Biochemist: A tryptophan sits on a strand within this nanobody's site on dihydroorotate dehydrogenase from Hyphomicrobiales.

The target is: MSNTNTRLIYKIATPVSLAAARHSGRYDGMAVDAADGYMHFSTAAQLGETLRLHFKGQSDLVILAVRTSDLAEHLLWEPSRGGQLFPHLHGGPLEMGAVEWEASVSVDDEGNCTLPEAVE

The starting nanobody is: ELQLVESGGGLVQAGGSLTVSCAASGRTLGINRMGWSRQAPGKERELVAVIFDDGIIRYADTVKGRFTISRDNAKNTLYLQMNSLKPEDTAMYYCAAKLDDNPYTTYWGQGTQVTVSG

In silico complex, binder last:
Amino acid sequence: MSNTNTRLIYKIATPVSLAAARHSGRYDGMAVDAADGYMHFSTAAQLGETLRLHFKGQSDLVILAVRTSDLAEHLLWEPSRGGQLFPHLHGGPLEMGAVEWEASVSVDDEGNCTLPEAVE
Amino acid sequence: ELQLVESGGGLVQAGGSLTVSCAASGRTLGINRMGWSRQAPGKERELVAVIFDDGIIRYADTVKGRFTISRDNAKNTLYLQMNSLKPEDTAMYYCAAKLDDNPYTTYWGQGTQVTVSG
């Protein structure tokens, strides 16, 4: 069913949602994550479509690349869009020490965006 | 459009039991998760329990061992059986669902009040 060999997974965030984490070292996620009770992540293959379909017109986004090995048993692969398994972080804030890199992205009104080149 | 209607709330004594239910109607094909959240007065809404398409169930630590979530797919109905109720379980209980084509939108019901006295 699920395969945890994926080295990096990607969190879509905003500078506003990250502001407190810059000081505390712990990121609580976006409003949708709080509502759902887990953090939404994407694989490299899933990230572009997620941005295109659900983040149209949002010009101030930050992509966090997160090491799956640092999330351990709290990372679950669960059915979501199209019946695909998506990585979800349950059980607490994301420790910012697990973030390998981050980059800014923008999504235009048609859903177009350029992914950071480092997305693997 | 997907509609969710909760029922079964009420007043119950501490130590008692209550089952709430959520009827889904309209666009019910493609639901990939359903769950219960609750909001106590003056508090933020919190996840109580969720059941996914693949049968995975998760509970909040505060309700494990006391609450049971289940789903009857033939009736498009979600249940929450609450046992050993405590005054701190007092809250408005909301049904939530997601469709498989939009994980960033959650459909909510209007809620059903559960009040635990004693």
């Amino acid at each position: 069913m699920s395969n945890t060999n994926t080295r990096l997974i990607y969190k879509i965030a905003t500078p506003v949602s990250l502001a407190a984490a810059r000081h505390s070292g712990r990121y609580d996620g976006m409003a949708v994550d709080a509502a759902d009770g887990y953090m939404h992540f994407s694989t490299a293959a899933q990230l572009g479509e997620t941005l295109r379909l659900h983040f149209k017109g949002q010009s101030d986004l930050v992509i966090l690349a997160v090491r799956t090995s640092d999330l351990a048993e709290h990372l679950l692969w669960e059915p979501s869009r199209g019946g695909q398994l998506f990585p979800h972080l349950h059980g607490g804030p994301l420790e910012m020490g697990a973030v390998e890199w981050e980059a800014s992205v923008s999504v235009d009104d048609e859903g177009n965006c350029t992914l950071p080149e480092a997305v693997e | 459009e997907l509609q969710l209607v909760e029922s079964g709330g009420g007043l119950v004594q501490a130590g008692g039991s209550l089952t709430v239910s959520c009827a889904a109607s309209g666009r019910t094909l493609g639901i990939n998760r359903m769950g219960w959240s609750r909001q106590a007065p003056g508090k933020e809404r919190e996840l109580v329990a969720v059941i996914f398409d693949d049968g995975i169930i998760r509970y909040a630590d505060t309700v494990k061992g006391r609450f049971t979530i289940s789903r009857d797919n033939a009736k498009n109905t979600l249940y929450l059986q609450m046992n050993s109720l405590k005054p701190e379980d007092t809250a408005m209980y909301y049904c939530a669902a997601k469709l498989d084509d939009n994980p960033y939108t959650t459909y909510w019901g209007q809620g059903t009040q559960v009040t635990v006295s004693g």

Structural biologist: Models generate these interfaces, and the binding effects are predicted by scoring them, so neither is measured. Numbering runs sequentially along each chain.

Biochemist: The binder's K98, in CDR3, forms a salt bridge with target D36. What does K98N do?

Structural biologist: Predicted binding is about the same, so the start remains the running best. Asparagine only grazes D36, but binder N32 and F52 gain contacts with target S80 and P79, perhaps compensating.

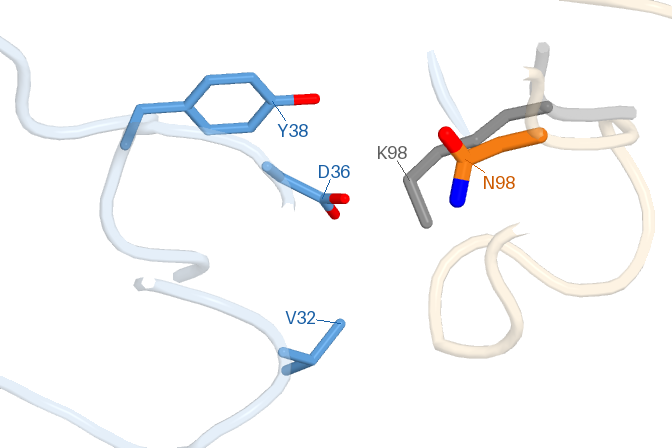
K98N near target V32, D36 and Y38, with the old side chain gray, the new orange and target residues blue. Here and below, any dashes link polar atoms that lie close in one sampled model; the text counts only contacts that most of the models share.

Biochemist: D54, in CDR2, rests against target P79. What about D54N?

Structural biologist: It is expected to help and becomes the running best. N54 stays on P79, while binder N32 meets target S80 and binder F52 meets target Y38 and P79. A neutral amide probably suits the nonpolar proline better than a charge.

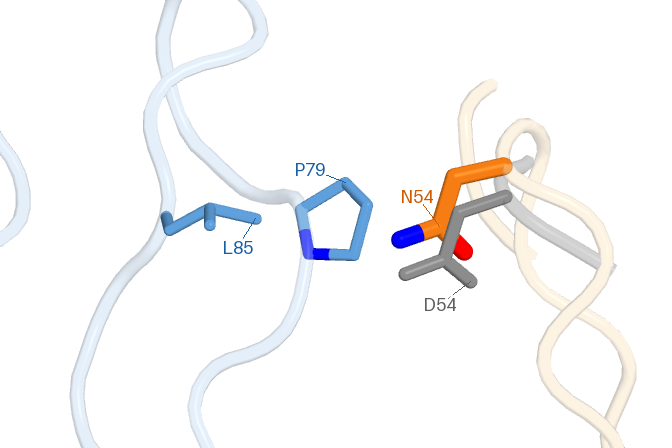
D54N beside target P79 and L85.

Biochemist: And P103L, where the CDR3 proline lies against target H54 and R81?

Structural biologist: The modelled interaction gets far weaker. No reliable pose emerges, so I can only suggest that proline's ring shapes the loop for this surface.

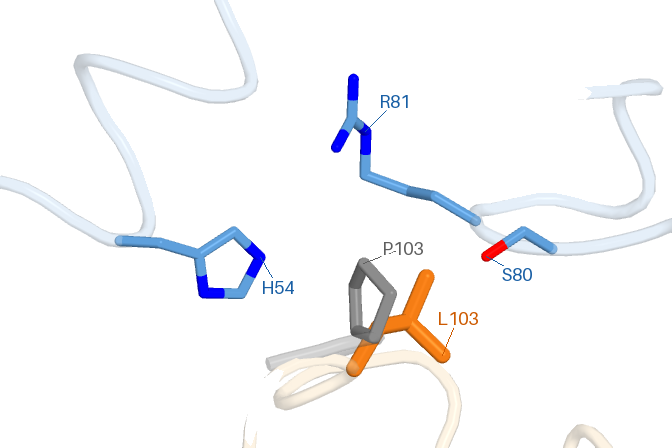
P103L with target H54, S80 and R81.

Biochemist: M34I/D53S changes a CDR1 methionine without stable target contact and a CDR2 aspartate that grazes target P79. How does it fare?

Structural biologist: This candidate is predicted to bind more tightly, and both edits carry forward. Their own contacts hardly change, though binder N32 gains a hydrogen bond to P79's backbone. The effect may be indirect, and neither edit can take sole credit.

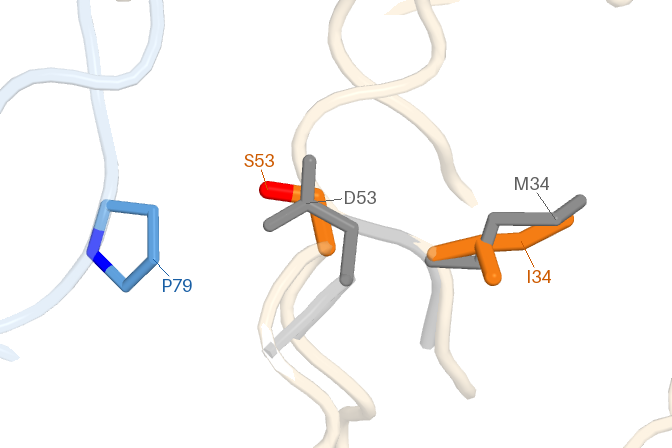
M34I/D53S with target P79.

Biochemist: Binder N54 touches target P79, and Y104 in CDR3 nestles among target V32, T50, H54 and F55. What about N54I/Y104V?

Structural biologist: The pair is expected to reduce affinity sharply. The binder cannot be placed with confidence. Valine probably cannot fill the tyrosine's space, but either edit could be responsible.

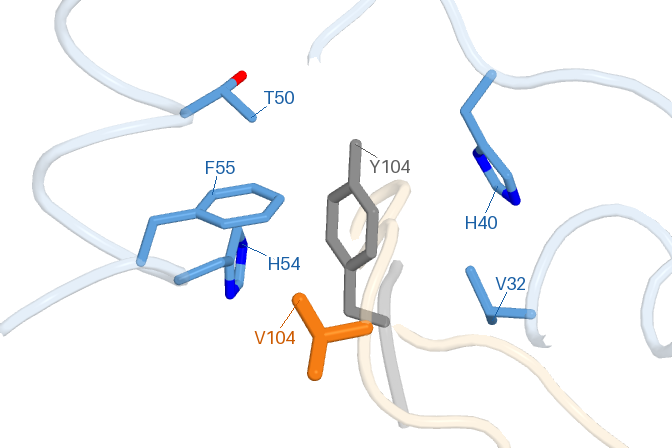
Y104V among target V32, H40, T50, H54 and F55.

Biochemist: F52, in CDR2, contacts target Y38, E78 and P79. What happens when F52Y adds a hydroxyl?

Structural biologist: That is expected to hurt. Y52 hydrogen-bonds to E78, but binder N32 and R33 lose hydrogen bonds to target P79 and Y38, and binder R58 loses packing against target H90. Accommodating the hydroxyl seems to unsettle its neighbours.

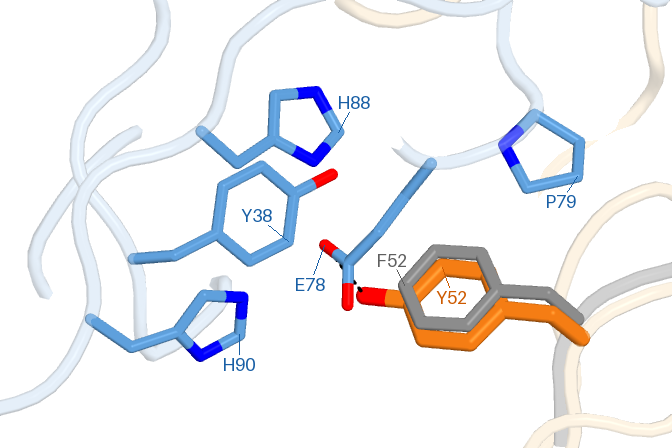
F52Y with target Y38, E78, P79, H88 and H90.

Biochemist: N102, in CDR3, leans on target H54 and hydrogen-bonds to it. And N102S?

Structural biologist: It is predicted to diminish binding. Serine makes no lasting contact, probably being too short, and binder P103 slips off target R81.

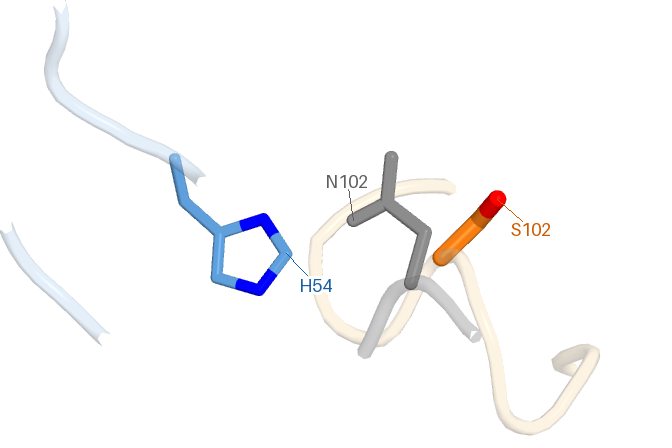
N102S beside target H54.

Biochemist: N32, in CDR1, hydrogen-bonds to the backbone of target P79 and S80. How does N32L compare?

Structural biologist: The modelled interaction gets weaker. Leucine lies against both residues, but its side chain cannot hydrogen-bond, which appears to matter here.

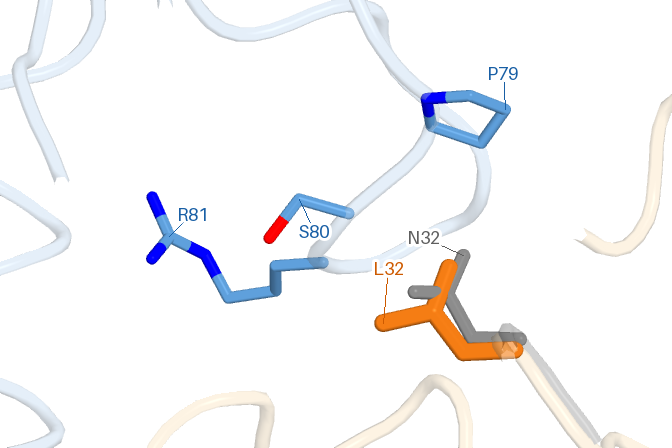
N32L with target P79, S80 and R81.

Biochemist: In CDR3, D100 pairs backbone to backbone with target G82, and P103 touches target H54 and R81. What comes of D100E/P103S?

Structural biologist: This candidate is predicted to bind more weakly. E100 keeps the backbone bond and S103 still meets R81, but binder positions 102 and 103 lose their packing against H54. Removing proline may loosen the loop, though the edits are not separated.

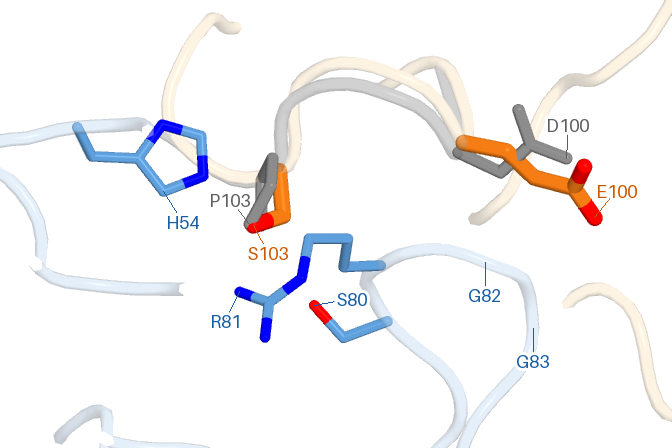
D100E/P103S with target H54, S80, R81, G82 and G83.

Biochemist: K98 still pairs with target D36. What does K98N do on the present running best?

Structural biologist: Expected affinity hardly moves, so lysine stays. N98 only brushes D36, but binder R33 takes over the salt bridge and binder W108 meets target A35. That may offset the losses, which include R33's hydrogen bond to target Y38 and binder P103's contact with target H54.

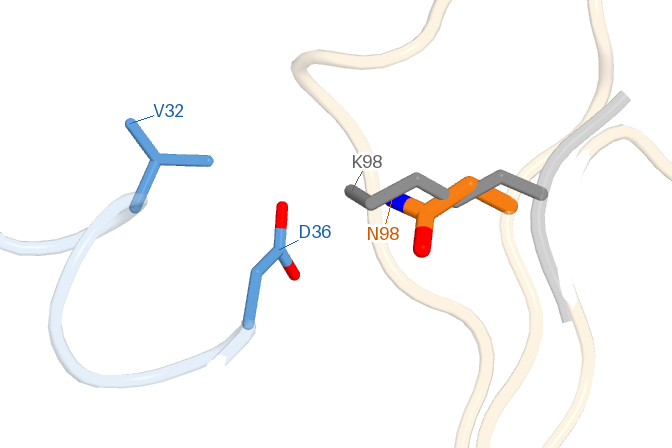
K98N near target V32 and D36.

Biochemist: I56, in CDR2, just skims target W77. What about I56W?

Structural biologist: It is predicted to boost binding and joins the running best. W56 lies against target P79 and L85. Its broad ring plausibly covers this nonpolar patch well enough to outweigh losses elsewhere, including binder N32's hydrogen bond to P79.

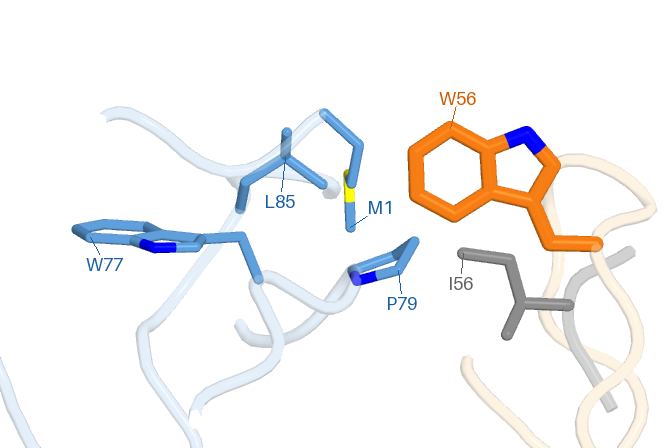
I56W with target M1, W77, P79 and L85.

Biochemist: F52 sits against target E78 and P79, and Y104 against target V32, H40, T50, H54 and F55. How does F52R/Y104T fare?

Structural biologist: The modelled interaction gets much weaker. There is no trustworthy pose to inspect. Lost aromatic packing is a likely cause, but I cannot divide the blame.

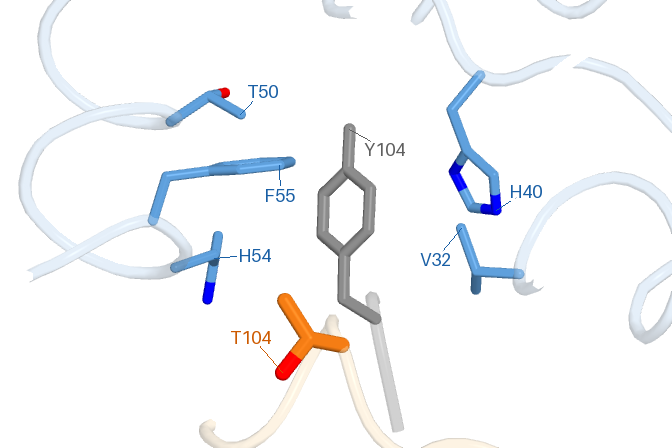
Y104T, laid onto the earlier design's pose, among target V32, H40, T50, H54 and F55.

Biochemist: With binder W56 in place, K98 retains its salt bridge to target D36. And K98N now?

Structural biologist: Here it is expected to hurt. N98 scarcely reaches D36, and binder R33 again trades its bond with target Y38 for that salt bridge. This time W56 also loses target P79 and L85, which may explain the difference.

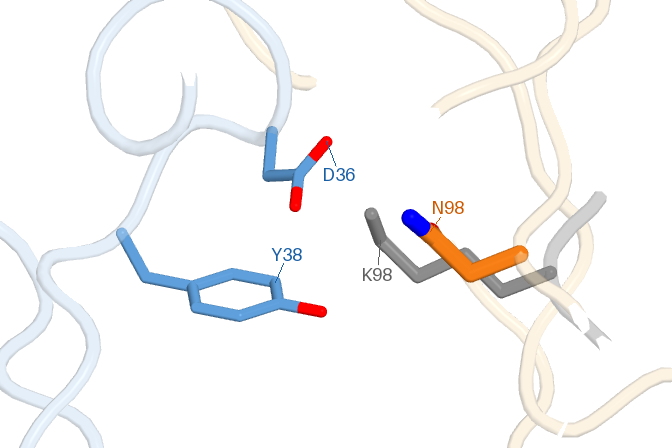
K98N near target D36 and Y38.

Biochemist: N32 hydrogen-bonds to the backbone of target S80, while W56 covers target P79 and L85. What does N32L/W56T do?

Structural biologist: It is predicted to bind far more weakly. L32 touches P79 and S80, T56 has no stable contact, and binder T106 loses its hydrogen bond to target D36, although binder R33 gains contact there. Both edits probably contribute.

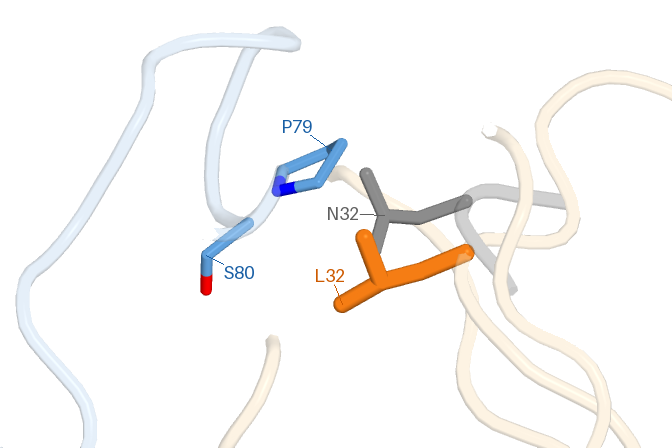
N32L beside target P79 and S80.

Biochemist: And W56T alone, replacing the ring on target P79 and L85?

Structural biologist: It is expected to reduce affinity, though less than the pair. Threonine seems too small to reach the patch, and binder T106 again loses target D36. The milder result fits an added cost from N32L.

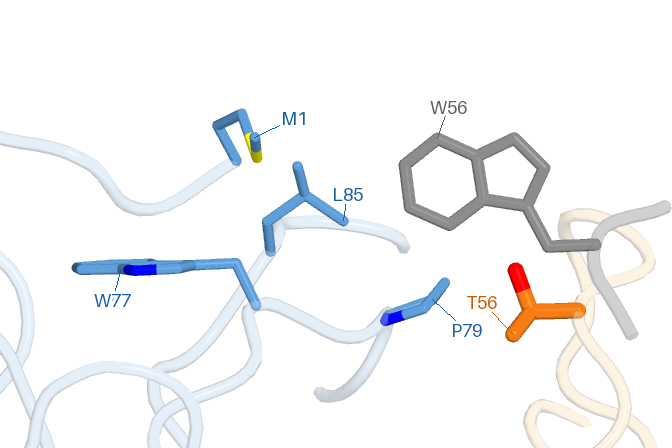
W56T with target M1, W77, P79 and L85.

Biochemist: What about N32Y, at the asparagine bonded to target S80's backbone?

Structural biologist: The edit is predicted to diminish binding. Y32 finds no steady partner, binder D100 shifts its backbone bond from target G82 to R81, and binder R58 and N102 lose hydrogen bonds to target H90 and H54. The bulky ring may force a different pose.

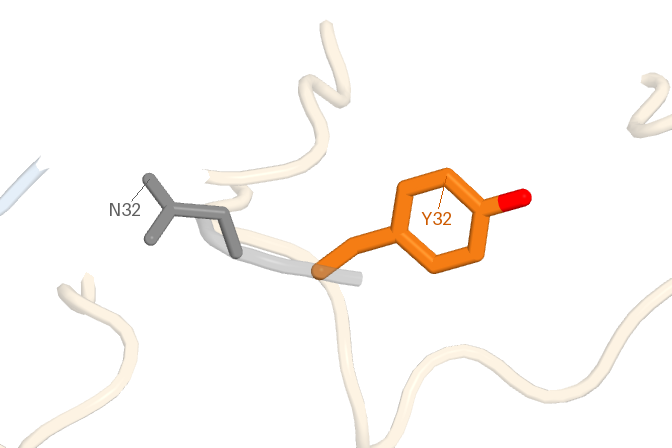
N32Y, with the old binder laid onto the new pose and no target residue close enough to draw.

Biochemist: Which candidate comes out best overall?

Structural biologist: The one carrying M34I/D53S/D54N/I56W. It is predicted to bind far more tightly than the start, with a confidently modelled interface.

Its sequence is: ELQLVESGGGLVQAGGSLTVSCAASGRTLGINRIGWSRQAPGKERELVAVIFSNGWIRYADTVKGRFTISRDNAKNTLYLQMNSLKPEDTAMYYCAAKLDDNPYTTYWGQGTQVTVSG

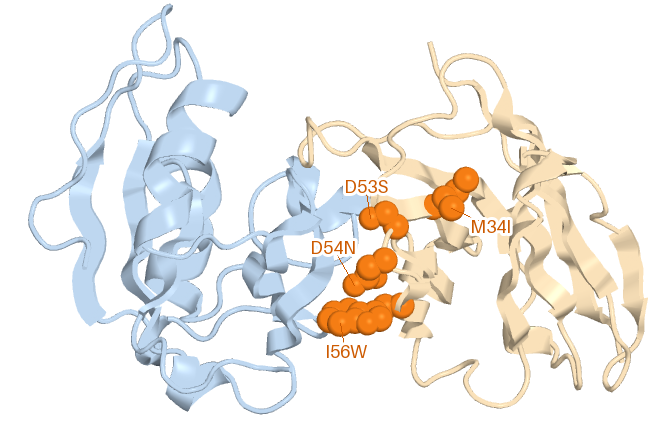
The final complex, with the target pale blue, the binder pale orange and side chains that differ from the start as orange spheres.

Biochemist: So what does this target want from a binder?

Structural biologist: Around target P79, the predictions favor phenylalanine at binder position 52, neutral asparagine at 54 and a large aromatic at 56 that also reaches target L85. Binder I34 and S53 are supported only as a pair. Position 32 suits a small amide that bonds to the target's backbone, while binder R33 and R58 hold target Y38, E78 and H90.

In CDR3, they favor N102 and P103 against target H54, and probably the aromatic Y104 beside target F55, although it is never edited alone. Binder D100 supplies a backbone bond to target G82, and a positive K98 facing target D36 is preferred once W56 is present. They argue against leucine or tyrosine at 32, a hydroxyl on the ring at 52, smaller side chains at 56 or 102, and replacing the proline at 103.